# Walking a nanobody across the face of a molybdopterin adenylyltransferase

The surface covered here is a mixed one. A greasy strand runs through its middle, flanked by charged side chains of both signs, with a loop rich in arginine and glycine on one side and a proline and a short helix on the other. It belongs to a bacterial molybdopterin adenylyltransferase, an enzyme of molybdenum cofactor synthesis. The binder is a nanobody, a single antibody domain that reaches its target mostly through three loops, CDR1 to CDR3. All the structures and binding outcomes below are computed; none has been measured.

Target sequence: MNSYKLAIVTVSDRSSRGERDDLSGPEIRRWAENNSLSVVREIIVPDEREIIKKTLIELCDEKIDLILTTGGTGFAPRDQTPEATKDVIEREAPGFAEAMRMKSLEITPHAMLSRAISGIRGKSLIINLPGSPKGVRENLQFIEKAIPHALSLLNNEVTDCGGK

Starting nanobody: QVQLQESGGGSVQAGGSLKLSCAASGRTSSIFAMGWFRQAPGQDREFVATIILESYTMYADSVKGRFTISRDNAKNTGYLQMNSLKPEDTAVYYCAAYDRDRRGNRNVYQYWGQGTQVTVSS

Predicted complex (target, then binder):
């Protein structure tokens, strides 16, 4: 069975320096294993817009189907993941980020502070996740049922299923 | 499998300079970042510097402006130029490498050298 390919990008200055363990990346890997996705890349990068951008472009050029980022989506001065993601995407796909915020608002008003986005470059789907392990688990649960169909559409495996 | 070998350590007077080298061998094409760490006796290993991809660098506050990290991908070698050395820089210096294909491992750096001693006298 050929699974869709997943890359995990953790955005954290301290984790990129080896000063803090990355606990959110492993949560994404666990979720991927339970959702029949093949994790082909796990990368930790600093909160630097150009490094995040170059990393995302490289992953898209490798034809990775799904790219999940964790961290850098809040209001901290160095949080730049949404901006780096905007630099990379060719088409907005805001429904994933909107669903995550809508469902998270049922749990906490702090969900208003998320600047996460989601979009498409080539055939790659990029979705920004929160930085915390708990946020990652919750938000993946909110969107996971739409991901297989989205990837199928991007890879022309389900053509015109709703259109004639 | 990446192997790392440090060299260039030694003794120097305060204010002096040393250049450390880290030669990488094995499957070096997957190396995303190379870093330097140090450990003084009785202390935890601490971050010194890292170079990510080919040119993005980060430094510990204690060494900013005095140390410069670089990397020569053609030679698979990382370098740490240490200037204006102080007695508090005395430590064993370790080279480390971060593999692009990391598994869900809590540690960023998978590969470590044996260490090279740097001693700075007053």
């Amino acid at each position: 069975m050929n699974s869709y390919k997943l890359a995990i990008v953790t955005v954290s200055d301290r984790s990129s320096r080896g000063e803090r363990d990355d606990l959110s990346g492993p949560e994404i890997r666990r979720w991927a294993e339970n959702n029949s996705l093949s994790v082909v890349r796990e990368i930790i990068v600093p909160d630097e817009r150009e490094i995040i951008k170059k990393t995302l472009i490289e992953l898209c050029d490798e034809k990775i189907d799904l790219i999940l980022t964790t961290g850098g989506t809040g209001f901290a001065p160095r949080d730049q993941t949404p901006e780096a993601t905007k630099d990379v995407i060719e088409r907005e796909a805001p429904g994933f980020a909107e669903a995550m915020r809508m469902k998270s608002l049922e749990i906490t008003p702090h969900a208003m502070l998320s600047r996460a986005i989601s979009g498409i470059r080539g055939k790659s789907l990029i979705i920004n996740l929160p930085g915390s392990p708990k946020g990652v688990r919750e938000n993946l649960q909110f969107i996971e049922k739409a991901i297989p169909h989205a990837l199928s559409l991007l890879n022309n495996e389900v053509t015109d299923c709703g259109g004639k | 499998q990446v192997q790392l070998q440090e060299s260039g350590g030694g003794s120097v007077q305060a204010g002096g300079s040393l250049k450390l080298s880290c030669a990488a061998s094995g499957r070096t094409s997957s190396i995303f970042a190379m870093g330097w760490f140090r450990q003084a006796p009785g202390q935890d290993r601490e971050f010194v510097a890292t170079i990510i991809l080919e040119s993005y660098t980060m430094y510990a506050d204690s060494v900013k402006g005095r140390f410069t990290i670089s990397r020569d991908n053609a030679k698979n070698t990382g370098y740490l130029q240490m200037n204006s050395l102080k007695p508090e820089d005395t430590a064993v210096y370790y080279c480390a490498a971060y593999d692009r294909d990391r598994r869900g491992n809590r540690n960023v750096y998978q590969y470590w050298g044996q260490g090279t001693q740097v001693t700075v006298s007053s």

Residues are numbered sequentially along each chain as shown, not by an antibody scheme.

On the target, the central strand is R41 to V45, the arginine-rich loop region spans S15 to D21, and P46, E48, I51, T55 and E58 lie on the other side. In the starting model, the binder's CDR3 does much of the work. Y98 packs against target I43 and I44 and hydrogen-bonds through its side chain to the backbone of I44. R100 forms a salt bridge with target E58, D101 forms one with target R41, and the backbone of G104 hydrogen-bonds to target E42. From CDR2, I52, Y56 and M58 gather around target P46. F32 in CDR1 rests on I43 and V45, while framework residue F47 covers R17 and E19.

Each round edits the best design so far, called the parent. An edited design becomes the new parent only if it is predicted to bind better.

## 1. Y to L at position 98, D to E at position 101

Binding outlook for this CDR3 pair: likely negative, so the parent stays. In the parent, Y98 combines packing on target I43 and I44 with a hydrogen bond to the I44 backbone, and D101 pairs with target R41. The model gives no trustworthy placement for the edited design. Leucine is greasy but cannot make a side-chain hydrogen bond, which may be part of the problem; the pair alone cannot say which edit matters.

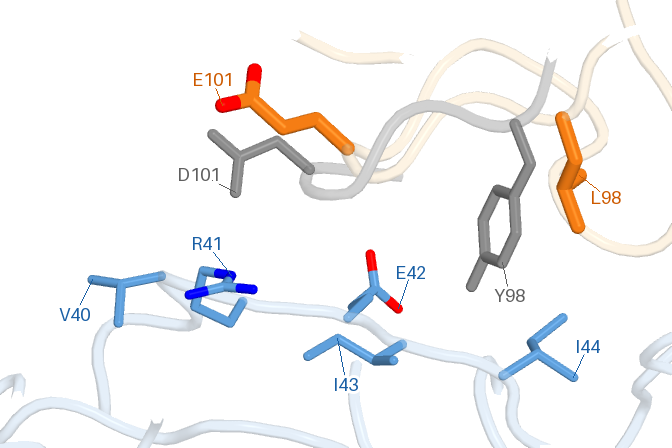
Y to L at position 98 and D to E at position 101, shown with target residues V40, R41, E42, I43 and I44. Throughout, dashed lines are the polar contacts of just the one model drawn; the discussion ignores those that don't recur across predictions.

## 2. Y to F at position 98, R to N at position 100

The predicted binding outcome for this pair, with the parent as the point of comparison, is a loss, and the parent is kept. Phenylalanine keeps the aromatic ring of Y98 but drops the hydroxyl, and with it the hydrogen bond to the target's I44 backbone. Asparagine has no charge with which to replace the salt bridge from R100 to target E58. Either change could hurt, and the edited interface is not modelled reliably enough to separate them.

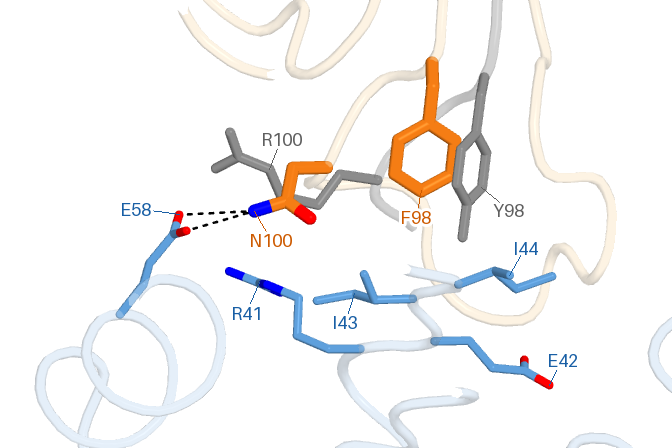
Y to F at position 98 and R to N at position 100, shown with target residues R41, E42, I43, I44 and E58.

## 3. Y to L at position 98, G to E at position 104

Relative to the parent, this pair is predicted to make the binder a poorer binder of the target, so nothing is carried forward. G104 lies in CDR3, where its backbone hydrogen-bonds to target E42. Glutamate puts a negative charge beside that acidic residue, and repulsion is a reasonable suspicion. Y98 is edited too, however, and the new contacts cannot be read with confidence.

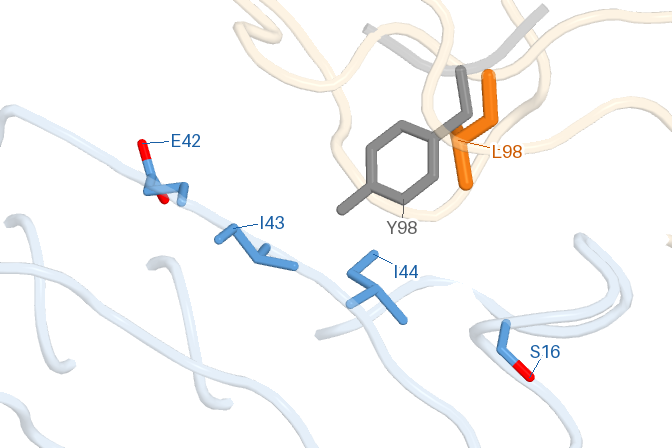
Y to L at position 98, shown with target residues S16, E42, I43 and I44.

## 4. Y to R at position 109

Seemingly, the affinity of this variant is lower than the parent's, by the model's prediction, and the parent stands. Y109 sits near the end of CDR3, only grazing target S16 and R17. Arginine brings a positive charge towards the target's own R17, so like-charge repulsion probably contributes. The variant's pose is too uncertain to show this directly.

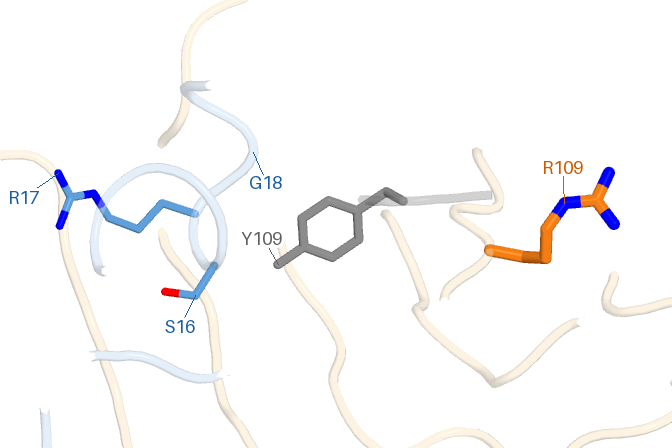
Y to R at position 109, with the variant laid onto the parent's pose, near target residues S16, R17 and G18.

## 5. R to Y at position 102, Y to R at position 109

The model suggests that this pair leaves affinity for the target lower than before, and the parent is unchanged. R102, also in CDR3, has only slight contact with target R29 and E42. The arginine at 109 again approaches R17, and it lowers predicted binding on its own, so it may account for this result too. What tyrosine does at 102 stays hidden, since no reliable pose emerges.

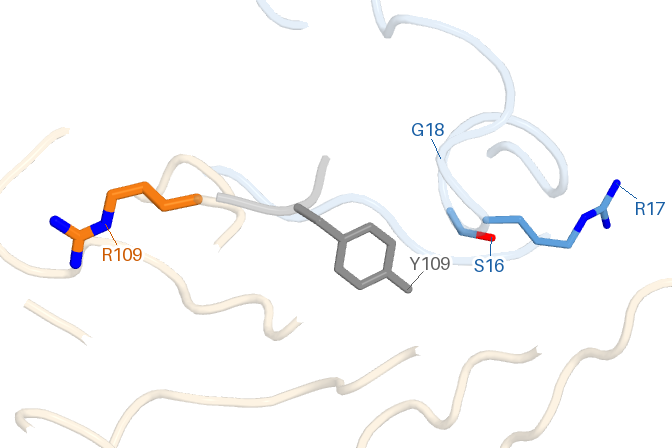
Y to R at position 109, with the variant laid onto the parent's pose, near target residues S16, R17 and G18.

## 6. D to E at position 101

Binding outlook for this single edit: likely neutral, and the parent is retained. D101 forms a salt bridge with target R41. Glutamate carries the same charge on a longer side chain, but in the model it makes only light contact with V40 and R41. Keeping a negative charge near R41 may be enough to hold predicted binding level, even without a well-formed salt bridge.

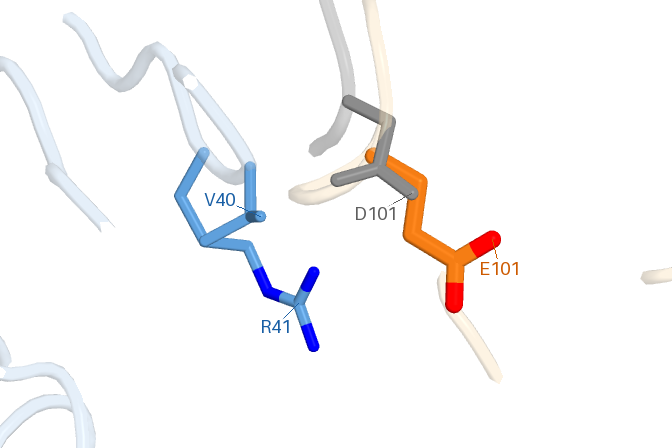
D to E at position 101, shown with target residues V40 and R41.

## 7. Y to L at position 98

The predicted outcome for this edit, set against the parent, is a loss, and the parent remains. This is the leucine of rounds 1 and 3, now by itself. It can still offer a greasy surface to target I43 and I44, but not the side-chain hydrogen bond to the I44 backbone. That missing polar contact is the likeliest reason, though the leucine design has no dependable pose to confirm it.

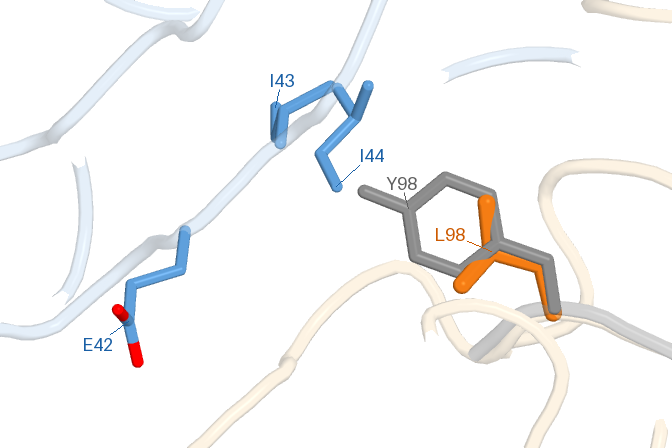
Y to L at position 98, with the variant laid onto the parent's pose, near target residues E42, I43 and I44.

## 8. Y to F at position 56

Relative to the parent, this edit is predicted to make a better binder of the target, and F56 is carried forward. Y56, in CDR2, packs against target P46, E48 and I51 and hydrogen-bonds to E48. Phenylalanine keeps all of that packing and gives up only the hydrogen bond. A plausible reading is that burying the hydroxyl costs more than its bond to E48 returns.

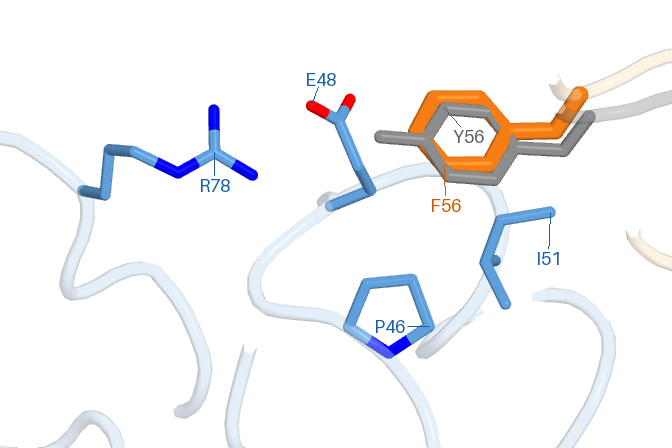
Y to F at position 56, shown with target residues P46, E48, I51 and R78.

## 9. Y to F at position 98

Seemingly, the affinity of this variant is far lower than the parent's, as predicted, so the parent keeps its Y98. The same exchange that helps at 56 does the opposite here. The aromatic ring remains, yet the hydroxyl that reaches the I44 backbone is gone. This suggests that position 98 needs a polar group as well as bulk, although the phenylalanine pose itself is not reliable.

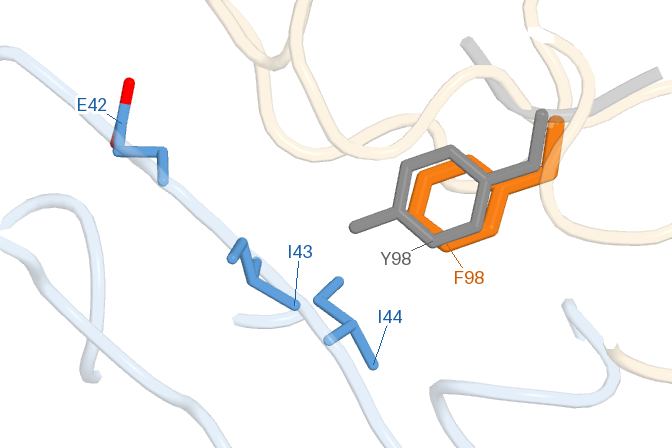
Y to F at position 98, shown with target residues E42, I43 and I44.

## 10. Y to R at position 98, R to M at position 102

The model suggests that this CDR3 pair leaves affinity far higher than before, and both edits are carried forward. R98 gives up the packing on target I43 and I44 but keeps a side-chain hydrogen bond to the I44 backbone. M102, replacing an arginine with no steady contact, now packs on E42 and I44, and its backbone hydrogen-bonds with that of E42. D101 shifts to hydrogen-bond to the E42 backbone, while F32 loses its packing on I43. The new contacts along the strand probably drive the gain, but the two edits are not separated.

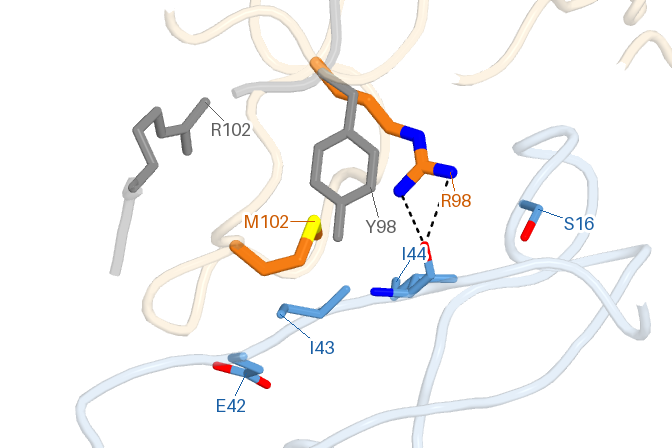
Y to R at position 98 and R to M at position 102, shown with target residues S16, E42, I43 and I44.

## 11. F to L at position 32, V to F at position 108

Binding outlook for this pair: likely strongly negative, and the parent stays. F32 in CDR1 now only brushes target I44 and V45, whereas V108 in CDR3 packs on S15 and G18. A bulkier phenylalanine at 108 may be hard to fit against that loop. With no confident pose and two edits at once, this remains a guess.

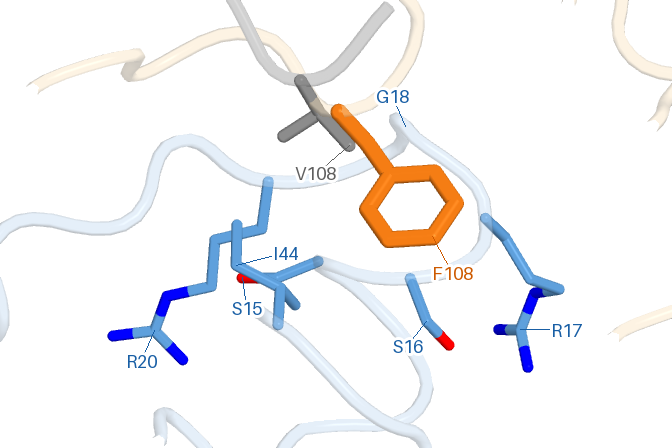
V to F at position 108, shown with target residues S15, S16, R17, G18, R20 and I44.

## 12. F to Y at position 56, M to Y at position 102

The predicted outcome for this pair, compared with the parent, is a heavy loss, and the parent is kept. Y56 restores the starting residue, but here it packs on target E48, E50 and I51 and leaves P46. Y102 keeps the backbone hydrogen bond with E42 and the packing on I44. Around them, D101 and G104 lose their hydrogen bonds to E42, and Y109 loses one to the S16 backbone. That loosening of CDR3 is the likely cost, though neither edit can be blamed alone.

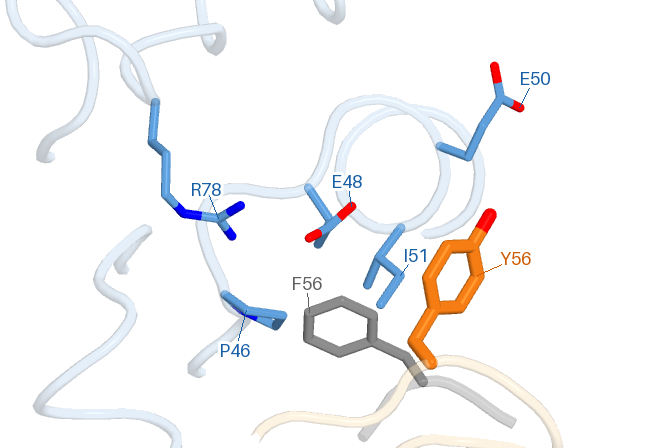
F to Y at position 56, shown with target residues P46, E48, E50, I51 and R78.

## 13. F to Y at position 32, L to G at position 53

Relative to the parent, this pair is predicted to give a better binder of the target, and both edits are carried forward. Y32 still touches I44 and V45 only lightly, now reaching I51 as well. L53 in CDR2 merely grazes target K54, and glycine lets that contact go. Such small changes do not explain the gain, and the edits are never tested apart.

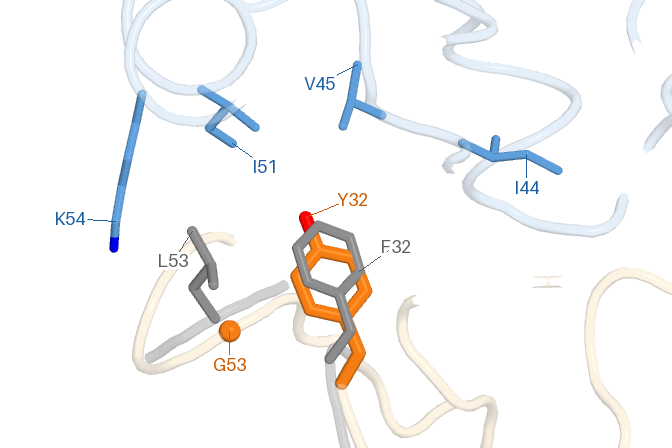
F to Y at position 32 and L to G at position 53, shown with target residues I44, V45, I51 and K54.

## 14. R to I at position 103

Seemingly, this variant's affinity is lower than the parent's, again as a prediction, and the parent stands. R103 in CDR3 lightly touches target R29 and E42. Isoleucine packs on V40 and R41 instead, R100 gains a hydrogen bond to T55, and D101 regains its salt bridge with R41, while V108 lets go of I44. On paper the contacts look no poorer, so they do not account for the loss.

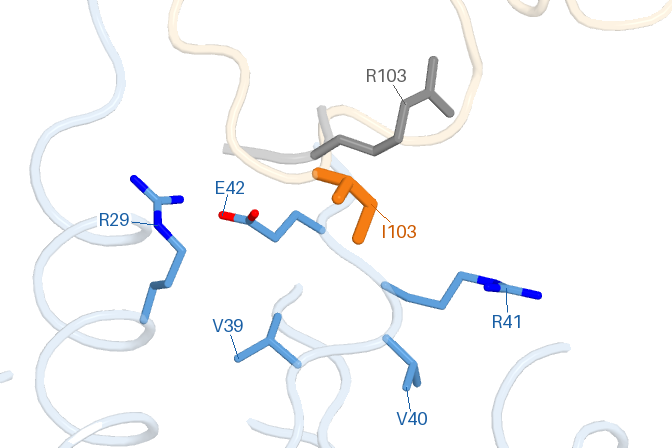
R to I at position 103, shown with target residues R29, V39, V40, R41 and E42.

## 15. Y to R at position 32, T to I at position 50

The model suggests that this pair leaves affinity far lower than before, and the parent is unchanged. R32 forms a salt bridge with target E58, the same acid that R100 uses in the parent. I50, in CDR2, just meets S16 and R17, where T50 had no steady contact. Meanwhile R98 swaps its hydrogen bond to the I44 backbone for one to S16, and R100 stops packing on I43. The new salt bridge apparently does not repay this disturbance.

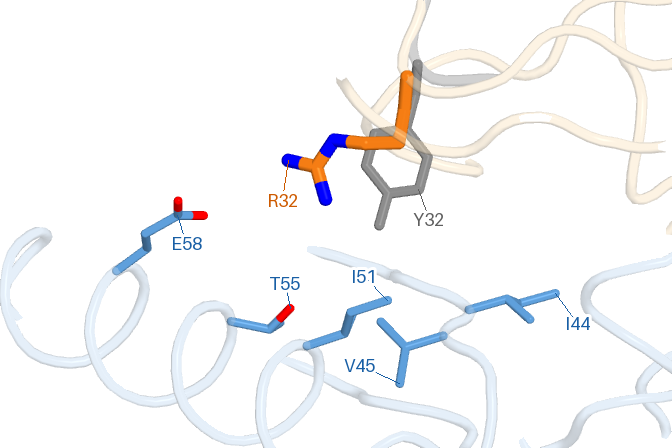
Y to R at position 32, shown with target residues I44, V45, I51, T55 and E58.

## 16. Y to L at position 32, R to Y at position 100

Binding outlook for this pair: likely strongly negative, so the parent remains. In the parent, R100 packs on target I43 and forms a salt bridge with E58. Y100 packs on R41 and I43 but has no positive charge to offer E58, which may explain much of the loss. L32 makes only faint contact with I43 and I44, and its share is unknown.

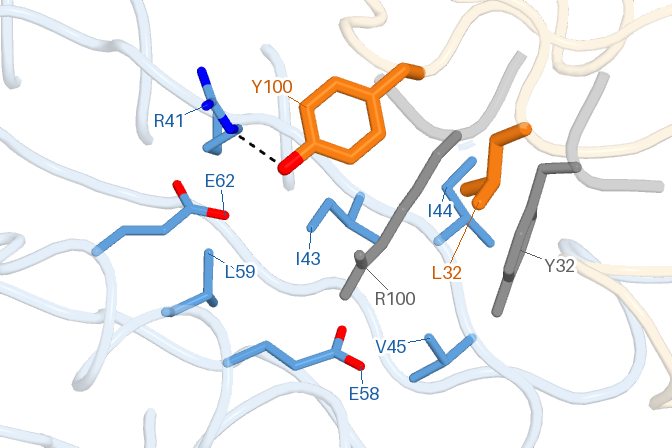
R to Y at position 100 and Y to L at position 32, shown with target residues R41, I43, I44, V45, E58, L59 and E62.

## 17. F to Y at position 56, M to F at position 102

The predicted outcome for this pair, measured against the parent, is a severe loss, and the parent is kept. Y56 holds the packing on P46, E48 and I51 and adds hydrogen bonds to E48 and R78. F102 keeps M102's contacts with E42 and I44 and also packs on I43. The modelled contacts look richer, yet predicted binding falls, so they do not explain the result.

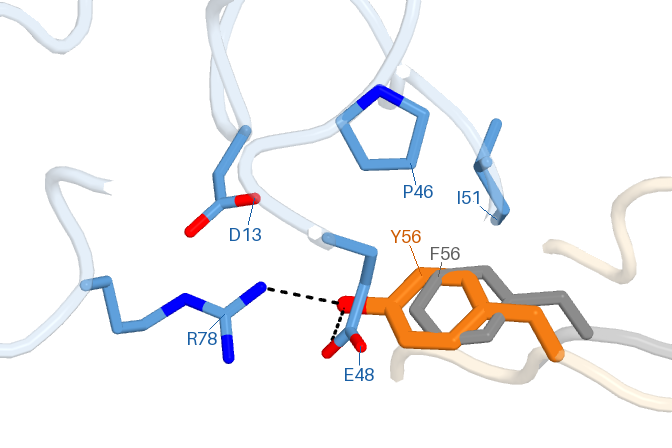
F to Y at position 56, shown with target residues D13, P46, E48, I51 and R78.

## 18. Y to I at position 32, M to Y at position 58

Relative to the parent, this pair is predicted to make a far poorer binder of the target, and neither edit is kept. M58, in CDR2, packs on target R17 and P46, while Y32 has only its light contacts. The edited design settles into no reliable pose, so the cause cannot be traced to either position.

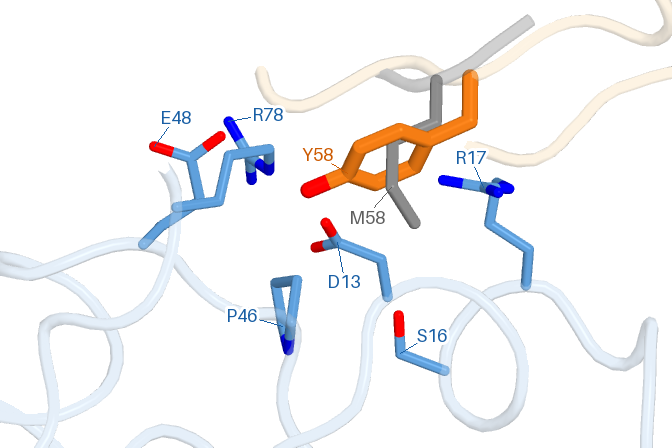
M to Y at position 58, shown with target residues D13, S16, R17, P46, E48 and R78.

## The design that stands at the end

The best design overall is the parent set in round 13. It differs from the start by Y32, G53, F56, R98 and M102, and is predicted to bind far better.

Final nanobody: QVQLQESGGGSVQAGGSLKLSCAASGRTSSIYAMGWFRQAPGQDREFVATIIGESFTMYADSVKGRFTISRDNAKNTGYLQMNSLKPEDTAVYYCAARDRDMRGNRNVYQYWGQGTQVTVSS

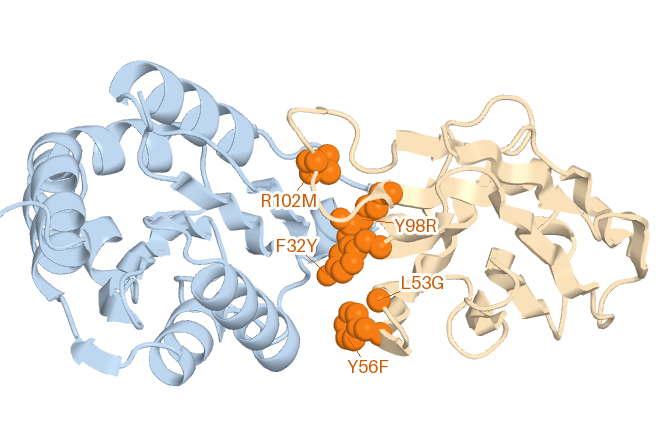
The whole final complex, with the target in pale blue, the binder in pale orange and the side chains that differ from the start as orange spheres.

## What this target wants from a binder

The predictions favor a CDR3 that runs along the target's central strand and makes polar contacts as well as greasy ones. At 98, the side chain should hydrogen-bond to the I44 backbone: leucine and phenylalanine, which cannot, both lose ground alone, while arginine belongs to the largest gain. Methionine at 102 shares that gain. Tyrosine and phenylalanine there fail only alongside Y56, so their own effect is open.

Charge should match its surroundings. An arginine at 100 suits target E58, and both replacements fail, though always in company. An acid at 101 suits R41, with aspartate and glutamate about equal. Arginine at 109, near target R17, is best avoided, as is isoleucine at 103. Glycine at 104 offers its backbone to E42; glutamate there was tried only beside a harmful edit.

In CDR2, the predictions favor phenylalanine at 56, packed on P46, E48 and I51 without a hydroxyl. I52 and M58 help cover P46, and F47 covers R17 and E19; of these only M58 was edited, in a pair that failed. V108 fits near G18, and its one larger replacement also failed in a pair. Position 32 is less certain: tyrosine arrived with G53 in a gain, while leucine, arginine and isoleucine appear only in failing pairs.

The broader lesson is that more contacts do not guarantee better predicted binding. Keep the well-placed polar contacts on the strand, match charges, and test paired edits singly before trusting either one.